# Minibinder variants against a BON domain-containing protein

The binder covered an exposed β-strand, a neighboring helix and nearby loops of its target, a BON domain-containing protein from the Cyanobacteriota/Melainabacteria group.

Target sequence: MSWLKRLFGLDRPKNAPSFSTQPQPQAQAGATTQQIPPERLGLNGEYDQSGLAKRVALAFDQDPTLDDIDTLYVAQTGSTVVLKGRVPDQQILNKMVSIARGVHGATSVETNQVTIG

Starting 90-residue minibinder: SDDGVVIAFISVDKDGKQMNVVGTRGVLEKEFDEAIKNLKKAFKDKNSERTKKLIKEIEETIKEIKKAKSREELIKYADKLQFLVNLLLA

Folding the sequences together gives this model.
């Protein structure tokens, strides 16, 4: 039922994510104090290589005016969100850009690979 | 089918630049095709036997993603794909 379970097949006890701007170190010797960069912050506050892209996709899925948009997908290059695919009109694209820019860790949004119509 | 399951993988663009891609299997079909083309282009001058095997394994894993019948299979093969692309690009 939760979006997280649908999105990645996981049902986890939740801790509120501790947001930070620095990468988390590898856990091999126990966590030491590198904070996760915002664009690599996962859905549950863990390090996730695709964290920004997943959080953008989640934001789209949670917006009821975008619920029927299943022709677009999300990529990231570092902290740049790259939207790809097709949207029905420019108004929807503008909304998606606005949403993506509001996701923590996004520094820019590219739309040159999106087709309208 | 499990068309609502979102997967993540590493793709490459025409210049060999990595990106982390997230979407449903159906939406990502074009991206899979482009990633294969771009990987082959990026490694045409470094086409060792190891590289050929990894690219072939990536192609086969994408076929398994396209054929997967369950959520567990989709996630398993998507994780494998991400691992293989990371290994190739390392």
């Amino acid at each position: 039922m939760s979006w997280l379970k649908r999105l990645f097949g996981l049902d986890r006890p939740k801790n509120a994510p501790s947001f930070s701007t620095q990468p988390q170190p590898q856990a091999q010797a126990g966590a030491t104090t590198q904070q996760i960069p915002p664009e690599r912050l996962g859905l549950n506050g863990e390090y996730d290589q695709s964290g920004l892209a997943k959080r953008v996709a989640l934001a789209f899925d949670q917006d009821p005016t975008l619920d029927d948009i299943d022709t677009l997908y999300v990529a990231q290059t570092g902290s740049t969100v790259v939207l790809k695919g097709r949207v029905p009109d420019q108004q929807i694209l503008n909304k998606m850009v606005s949403i993506a820019r509001g996701v923590h860790g996004a520094t820019s949004v590219e739309t040159n690979q999106v087709t309208i119509g | 089918s499990d068309d609502g399951v979102v997967i993540a993988f590493i793709s490459v663009d025409k210049d060999g630049k990595q990106m982390n891609v997230v979407g449903t299997r159906g939406v990502l079909e074009k991206e899979f095709d482009e990633a294969i083309k771009n990987l082959k282009k990026a490694f045409k001058d470094k086409n060792s036997e190891r590289t050929k095997k990894l690219i072939k394994e990536i192609e086969e894993t994408i076929k398994e993603i396209k054929k997967a019948k369950s959520r567990e299979e989709l996630i398993k093969y998507a994780d494998k794909l991400q691992f293989l692309v990371n290994l190739l690009l390392a």

The binder's second strand formed backbone hydrogen bonds from N20 and V22 to target Q76 and V74, while its first helix lay against target Y73. All structures and changes in binding came from computation rather than measurement. Each variant was compared with the parent sequence, the best design at that point.

1. V6M+A8D changed a binder loop valine resting on target L7 and a first-strand alanine grazing target S50 and K54. The variant showed essentially unchanged predicted binding and was not kept. M6 added a backbone hydrogen bond to target R6, while D8 hydrogen-bonded to target S50 and formed a salt bridge with K54. Repulsion from nearby target D48 may have offset these gains.

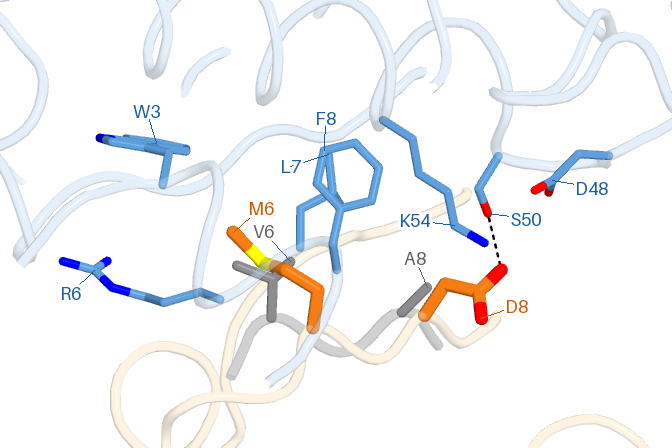
V6M+A8D near target R6, L7, D48, S50 and K54, with old side chains gray, new ones orange and target residues blue. Dashes in these pictures mark polar contacts in a single prediction; the text follows the consensus of the predictions, so the two can differ.

2. V27T+E31F altered the binder's first helix, where V27 touched target T71, L72 and Y73, and E31 bonded to target Y73 and K84. Predicted affinity declined from that of the parent sequence. T27 touched only target D70, and F31 met target Y73 without the hydrogen bond or the K84 salt bridge. Either mutation could have been responsible.

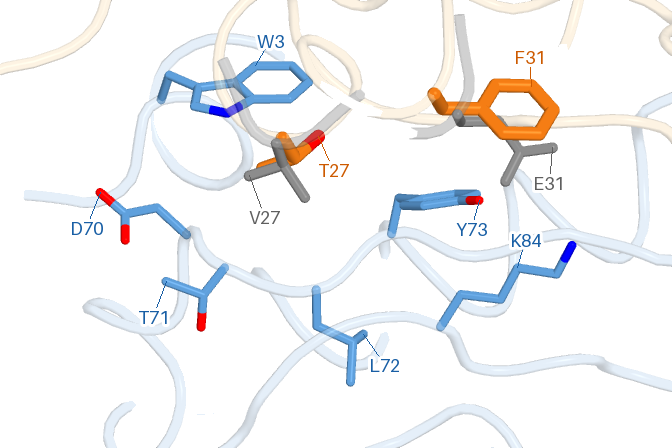
V27T+E31F beside target D70, T71, L72, Y73 and K84.

3. K17L+V27P replaced a second-strand lysine lying against target T77 and the same helix valine. According to the prediction, the variant bound far worse than the parent sequence. It could not be placed reliably on the target. Proline may have distorted the helix, but its effect was not isolated.

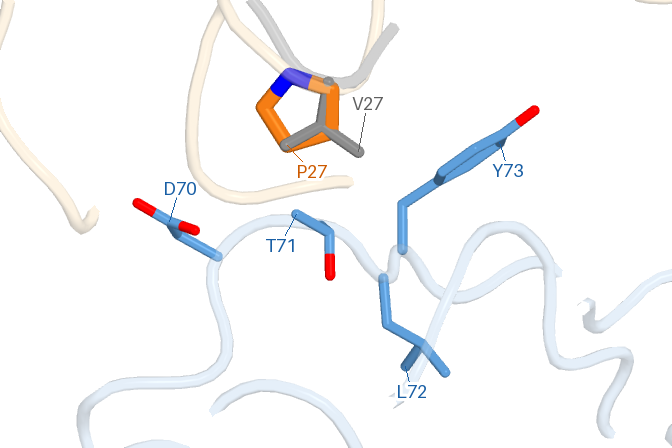
V27P laid onto the earlier design's pose, near target D70, T71, L72 and Y73.

4. I10K+N20K changed two binder strand residues touching target Q49, with N20 also contacting target R40, S50 and Q76. Predicted binding was severely impaired. No dependable complex emerged, though two added positive charges near target R40 might have been unfavorable.

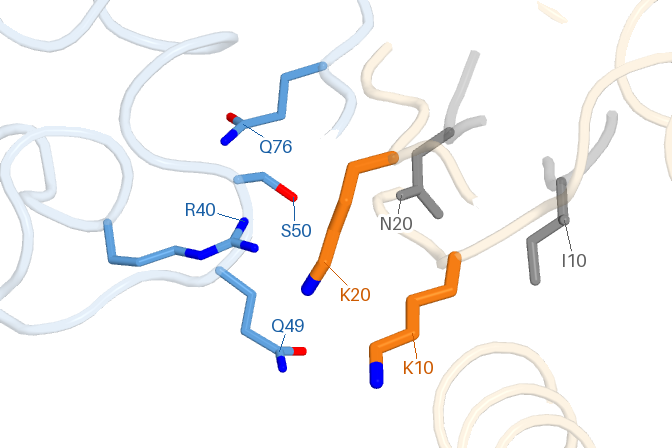
I10K+N20K with target R40, Q49, S50 and Q76.

5. V5M+L28E replaced a loop valine that brushed target R6 and a first-helix leucine set against target Y73. The variant showed greatly reduced binding in the model. Neither new residue held a stable target contact. Charged glutamate was plausibly a poor substitute for leucine against an aromatic ring.

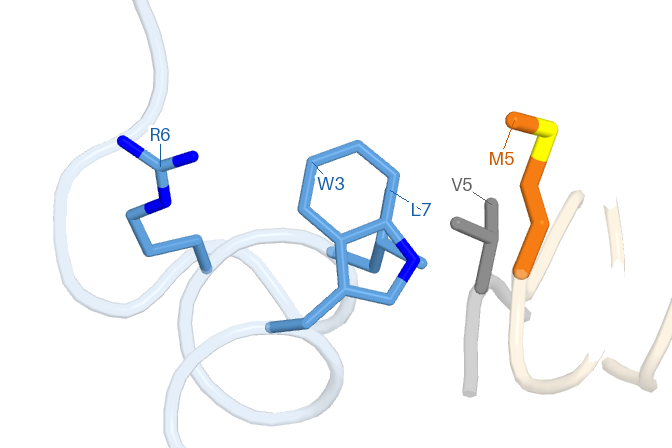
V5M near target W3, R6 and L7.

6. L28Y+R71K changed that leucine beside target Y73 and a third-helix arginine skimming target R6 and L10. Computed affinity fell below that of the parent sequence. K71 hydrogen-bonded to the backbone of target G9, but Y28 made no lasting contact and binder V27 lost target T71. Tyrosine may have fitted the leucine's space poorly.

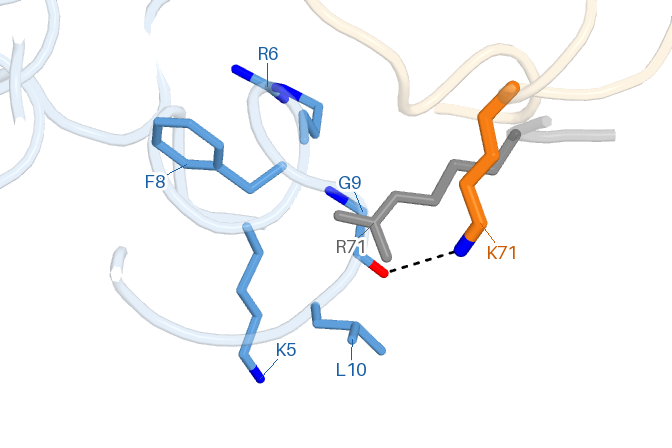
R71K near target R6, G9 and L10.

7. N20A+L39V removed the binder amide bonded to target R40 and shortened a first-helix leucine outside the interface. The variant was predicted to bind about as well as the parent sequence and was not kept. A20 retained the backbone bond to target Q76, and binder Q18 gained a hydrogen bond to target Q49. The R40 bond appeared dispensable.

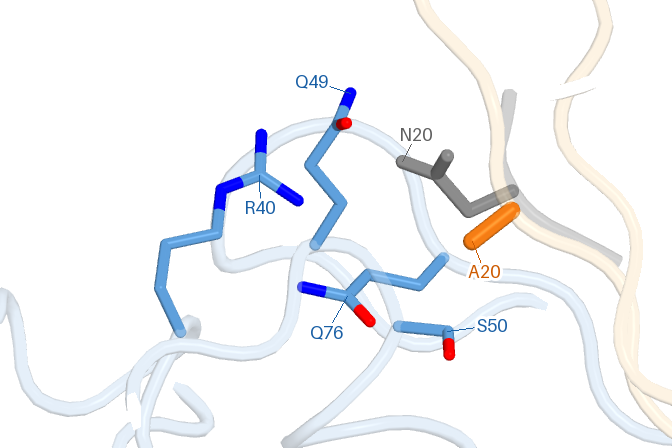
N20A with target R40, Q49, S50 and Q76.

8. M19V+V21F altered the binder's second strand, where M19 touched target A75 and K84, and V21 touched target Y73 and A75. Predicted binding improved, and this variant became the parent sequence. F21 spanned target Y73, A75 and K84, V19 met target T77, and binder N20 gained a hydrogen bond to target S50. The phenyl ring probably covered this face of the sheet better, although neither mutation was tested alone.

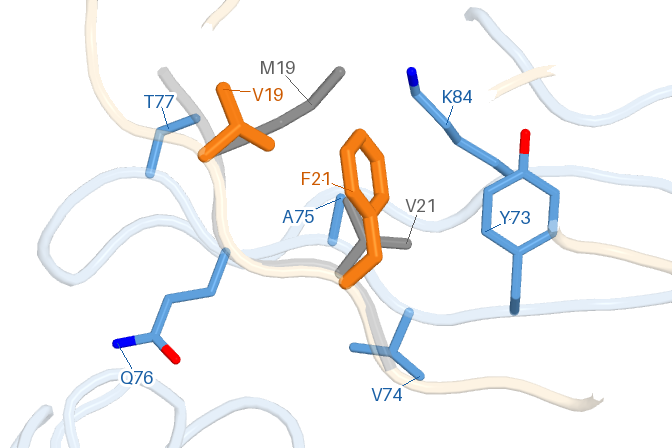
M19V+V21F beside target Y73, A75, T77 and K84.

9. Q18T+N20H replaced a second-strand glutamine lightly touching target R40, Q49, Q76 and T77, and the asparagine bonded to R40 and S50. The variant showed little change in modelled binding and was set aside. T18 stayed peripheral, while H20 reproduced the asparagine's hydrogen bonds, which may explain the tolerance.

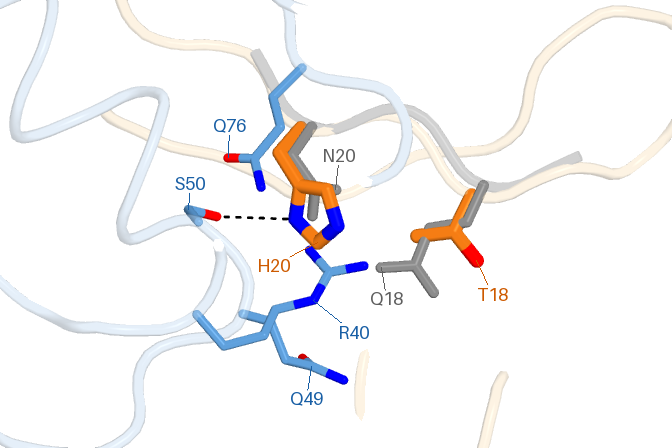
Q18T+N20H with target R40, Q49, S50 and Q76.

10. I7S+N20Y changed a first-strand isoleucine grazing target F8 and the same asparagine beside target R40 and S50. Predicted affinity dropped far below that of the parent sequence. The variant's placement was too uncertain for contacts to explain this. Serine may have weakened the binder's core, or tyrosine may have crowded the interface.

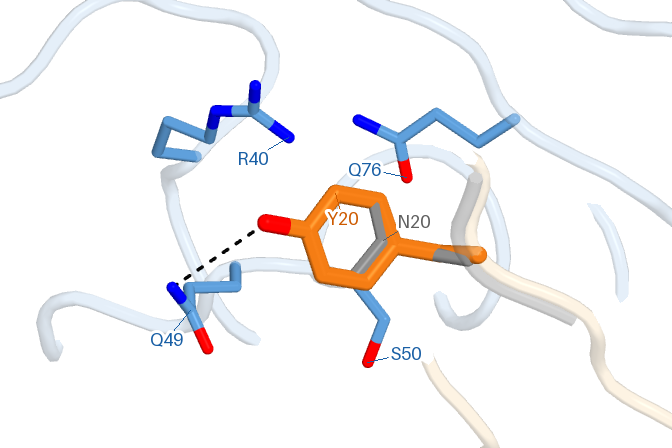
N20Y with target R40, Q49, S50 and Q76.

11. F21Y+V27Y added a hydroxyl to the binder ring covering target Y73, A75 and K84, and enlarged the valine touching target T71 and Y73. According to the prediction, the variant bound worse than the parent sequence. Y27 additionally reached target D70, but Y21 lost target K84, suggesting that the hydroxyl disturbed the ring's fit.

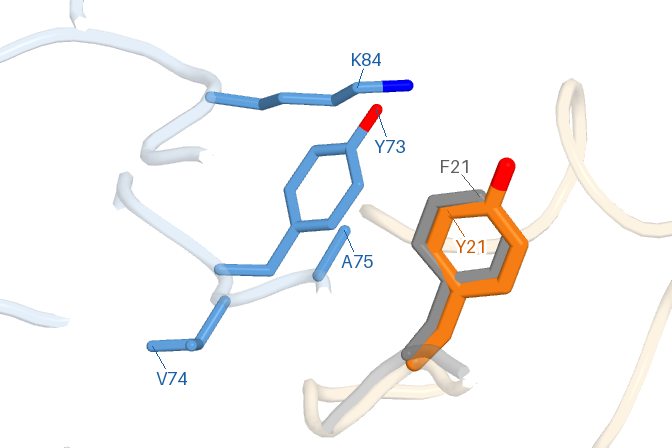
F21Y beside target Y73, A75 and K84.

12. F21Y+E31R combined the same ring change with charge reversal of the binder glutamate bonded to target Y73 and K84. Modelled binding was impaired. R31 still hydrogen-bonded to target Y73, but both new residues lost K84. Every variant that changed F21 or E31 had lost a contact with this lysine, suggesting that it mattered.

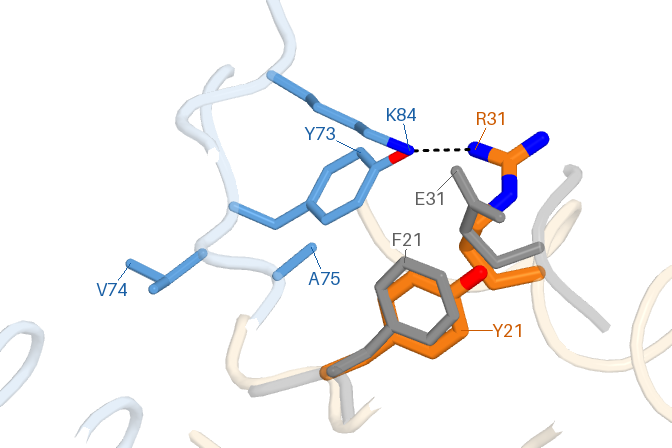
F21Y+E31R beside target Y73, A75 and K84.

13. V27N+K76Y replaced the valine against target T71 and Y73 and a third-helix lysine with no persistent target contact. The variant showed improved predicted binding and became the parent sequence. N27 hydrogen-bonded to the backbone of target D70 while still touching Y73, and Y76 lay against target P17 and F19. Nearby, binder I75 met target R12, D79 formed a salt bridge with it, and binder K80 reached target F19. The new hydrogen bond, the wider hold on the target's N-terminal region, or both could have helped.

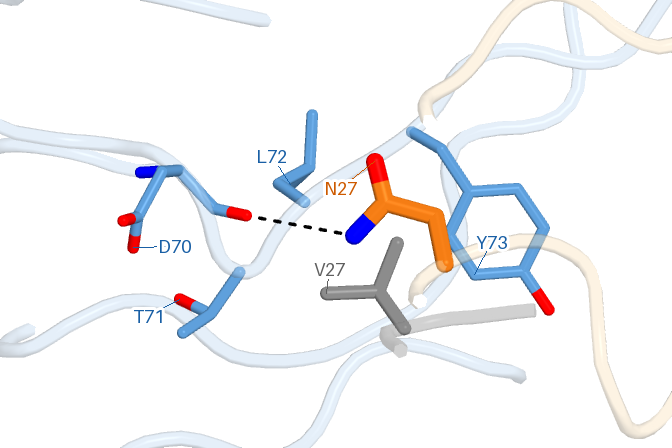
V27N beside target D70, T71, L72 and Y73.

14. V6I+R71K changed the loop valine on target L7 and an arginine that now lacked a stable target contact. Predicted affinity stayed near that of the parent sequence, which was retained. I6 shifted to target R6 and L10, and K71 touched target F8 as binder I75 lost it. Contacts seemed merely to have been traded.

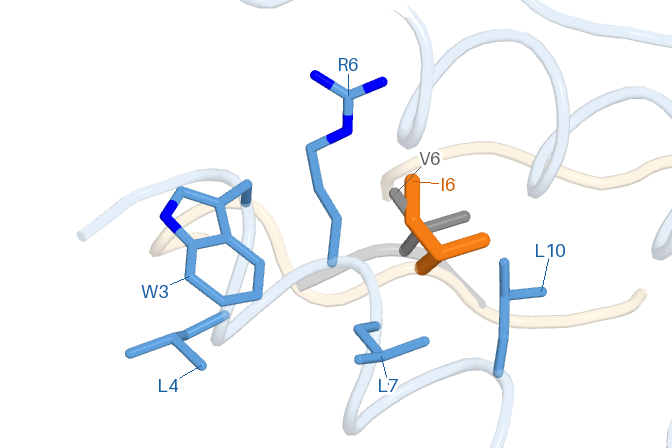
V6I near target R6, L7 and L10.

15. N86E+L87E altered the binder's third helix, where N86 hydrogen-bonded to target Q49 and L87 had no regular target partner. The variant was predicted to bind much like the parent sequence and was not kept. E86 preserved the bond and E87 stayed uninvolved. Binder N20 lost target R40 and binder Y76 lost target F19, apparently at little cost.

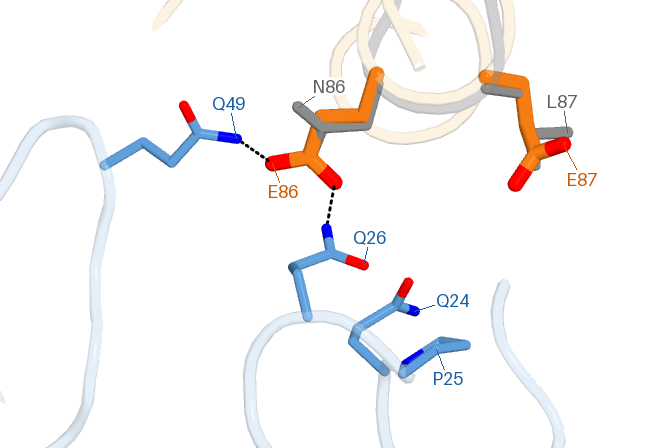
N86E+L87E near target Q24, P25, Q26 and Q49.

16. G4N+N20A changed a loop glycine without a settled target contact and the asparagine bonded to target R40 and S50. Predicted binding was preserved, and the parent sequence stood. N4 only brushed target R6, and binder F21 lost target Y73. A20 again kept the backbone bond to target Q76, suggesting that strand pairing mattered more here than side-chain bonds.

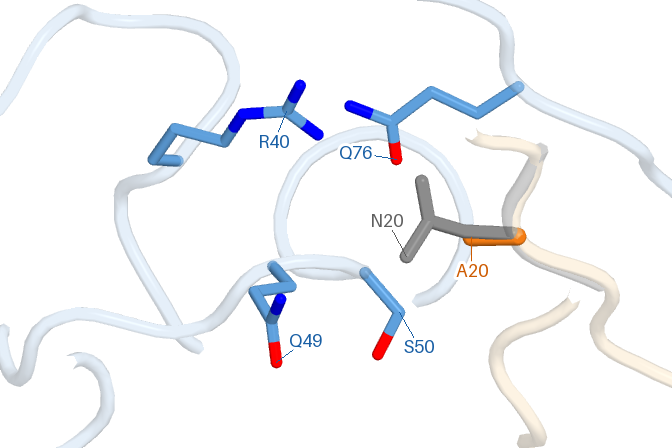
N20A beside target R40, Q49, S50 and Q76.

17. N20F+L28I replaced that asparagine near target R40 and S50 and the leucine on target Y73. The variant showed reduced predicted binding. I28 still touched target Y73, and F20 kept the backbone bond but neither side-chain bond. Binder I10, V19 and I75 lost target Q49, T77 and F8, respectively. Since alanine had been tolerated, the ring's bulk or isoleucine's branching was a likelier cause than the missing bonds.

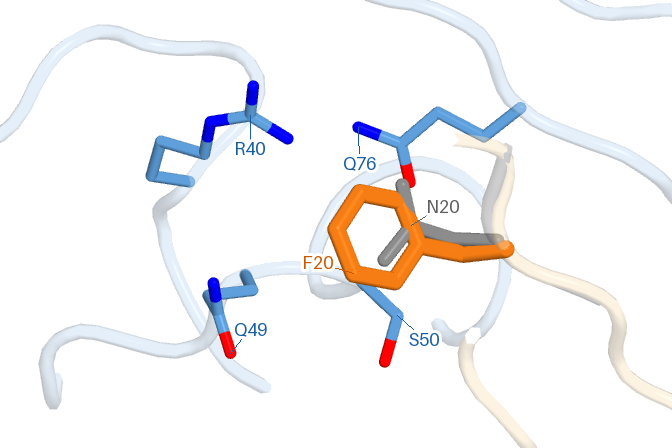
N20F with target R40, Q49, S50 and Q76.

The best design carried M19V+V21F+V27N+K76Y. Its interface was modelled with confidence, and it was predicted to bind far better than the starting design.

Final sequence: SDDGVVIAFISVDKDGKQVNFVGTRGNLEKEFDEAIKNLKKAFKDKNSERTKKLIKEIEETIKEIKKAKSREELIYYADKLQFLVNLLLA

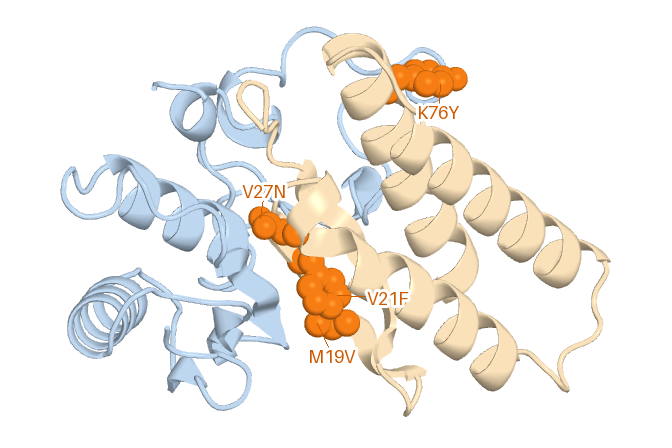
The whole final complex, with the target pale blue, the binder pale orange and side chains that differ from the start as orange spheres.

The predictions favored a binder that paired its backbone at positions 20 and 22 with target Q76 and V74, and covered target Y73, A75 and K84. That patch suited phenylalanine at binder position 21 alongside valine at 19, leucine at 28, and glutamate at 31 for the salt bridge. Asparagine at 27, bonded to target D70, and tyrosine at 76, against target P17 and F19, were favored as a pair. Position 20 accepted asparagine, alanine or histidine.

The predictions disfavored variants with lysine, phenylalanine or tyrosine at binder position 20, tyrosine at 21, threonine, proline or tyrosine at 27, or any tested replacement of L28 or E31. Because mutations always came in pairs, each single-position preference remained an inference.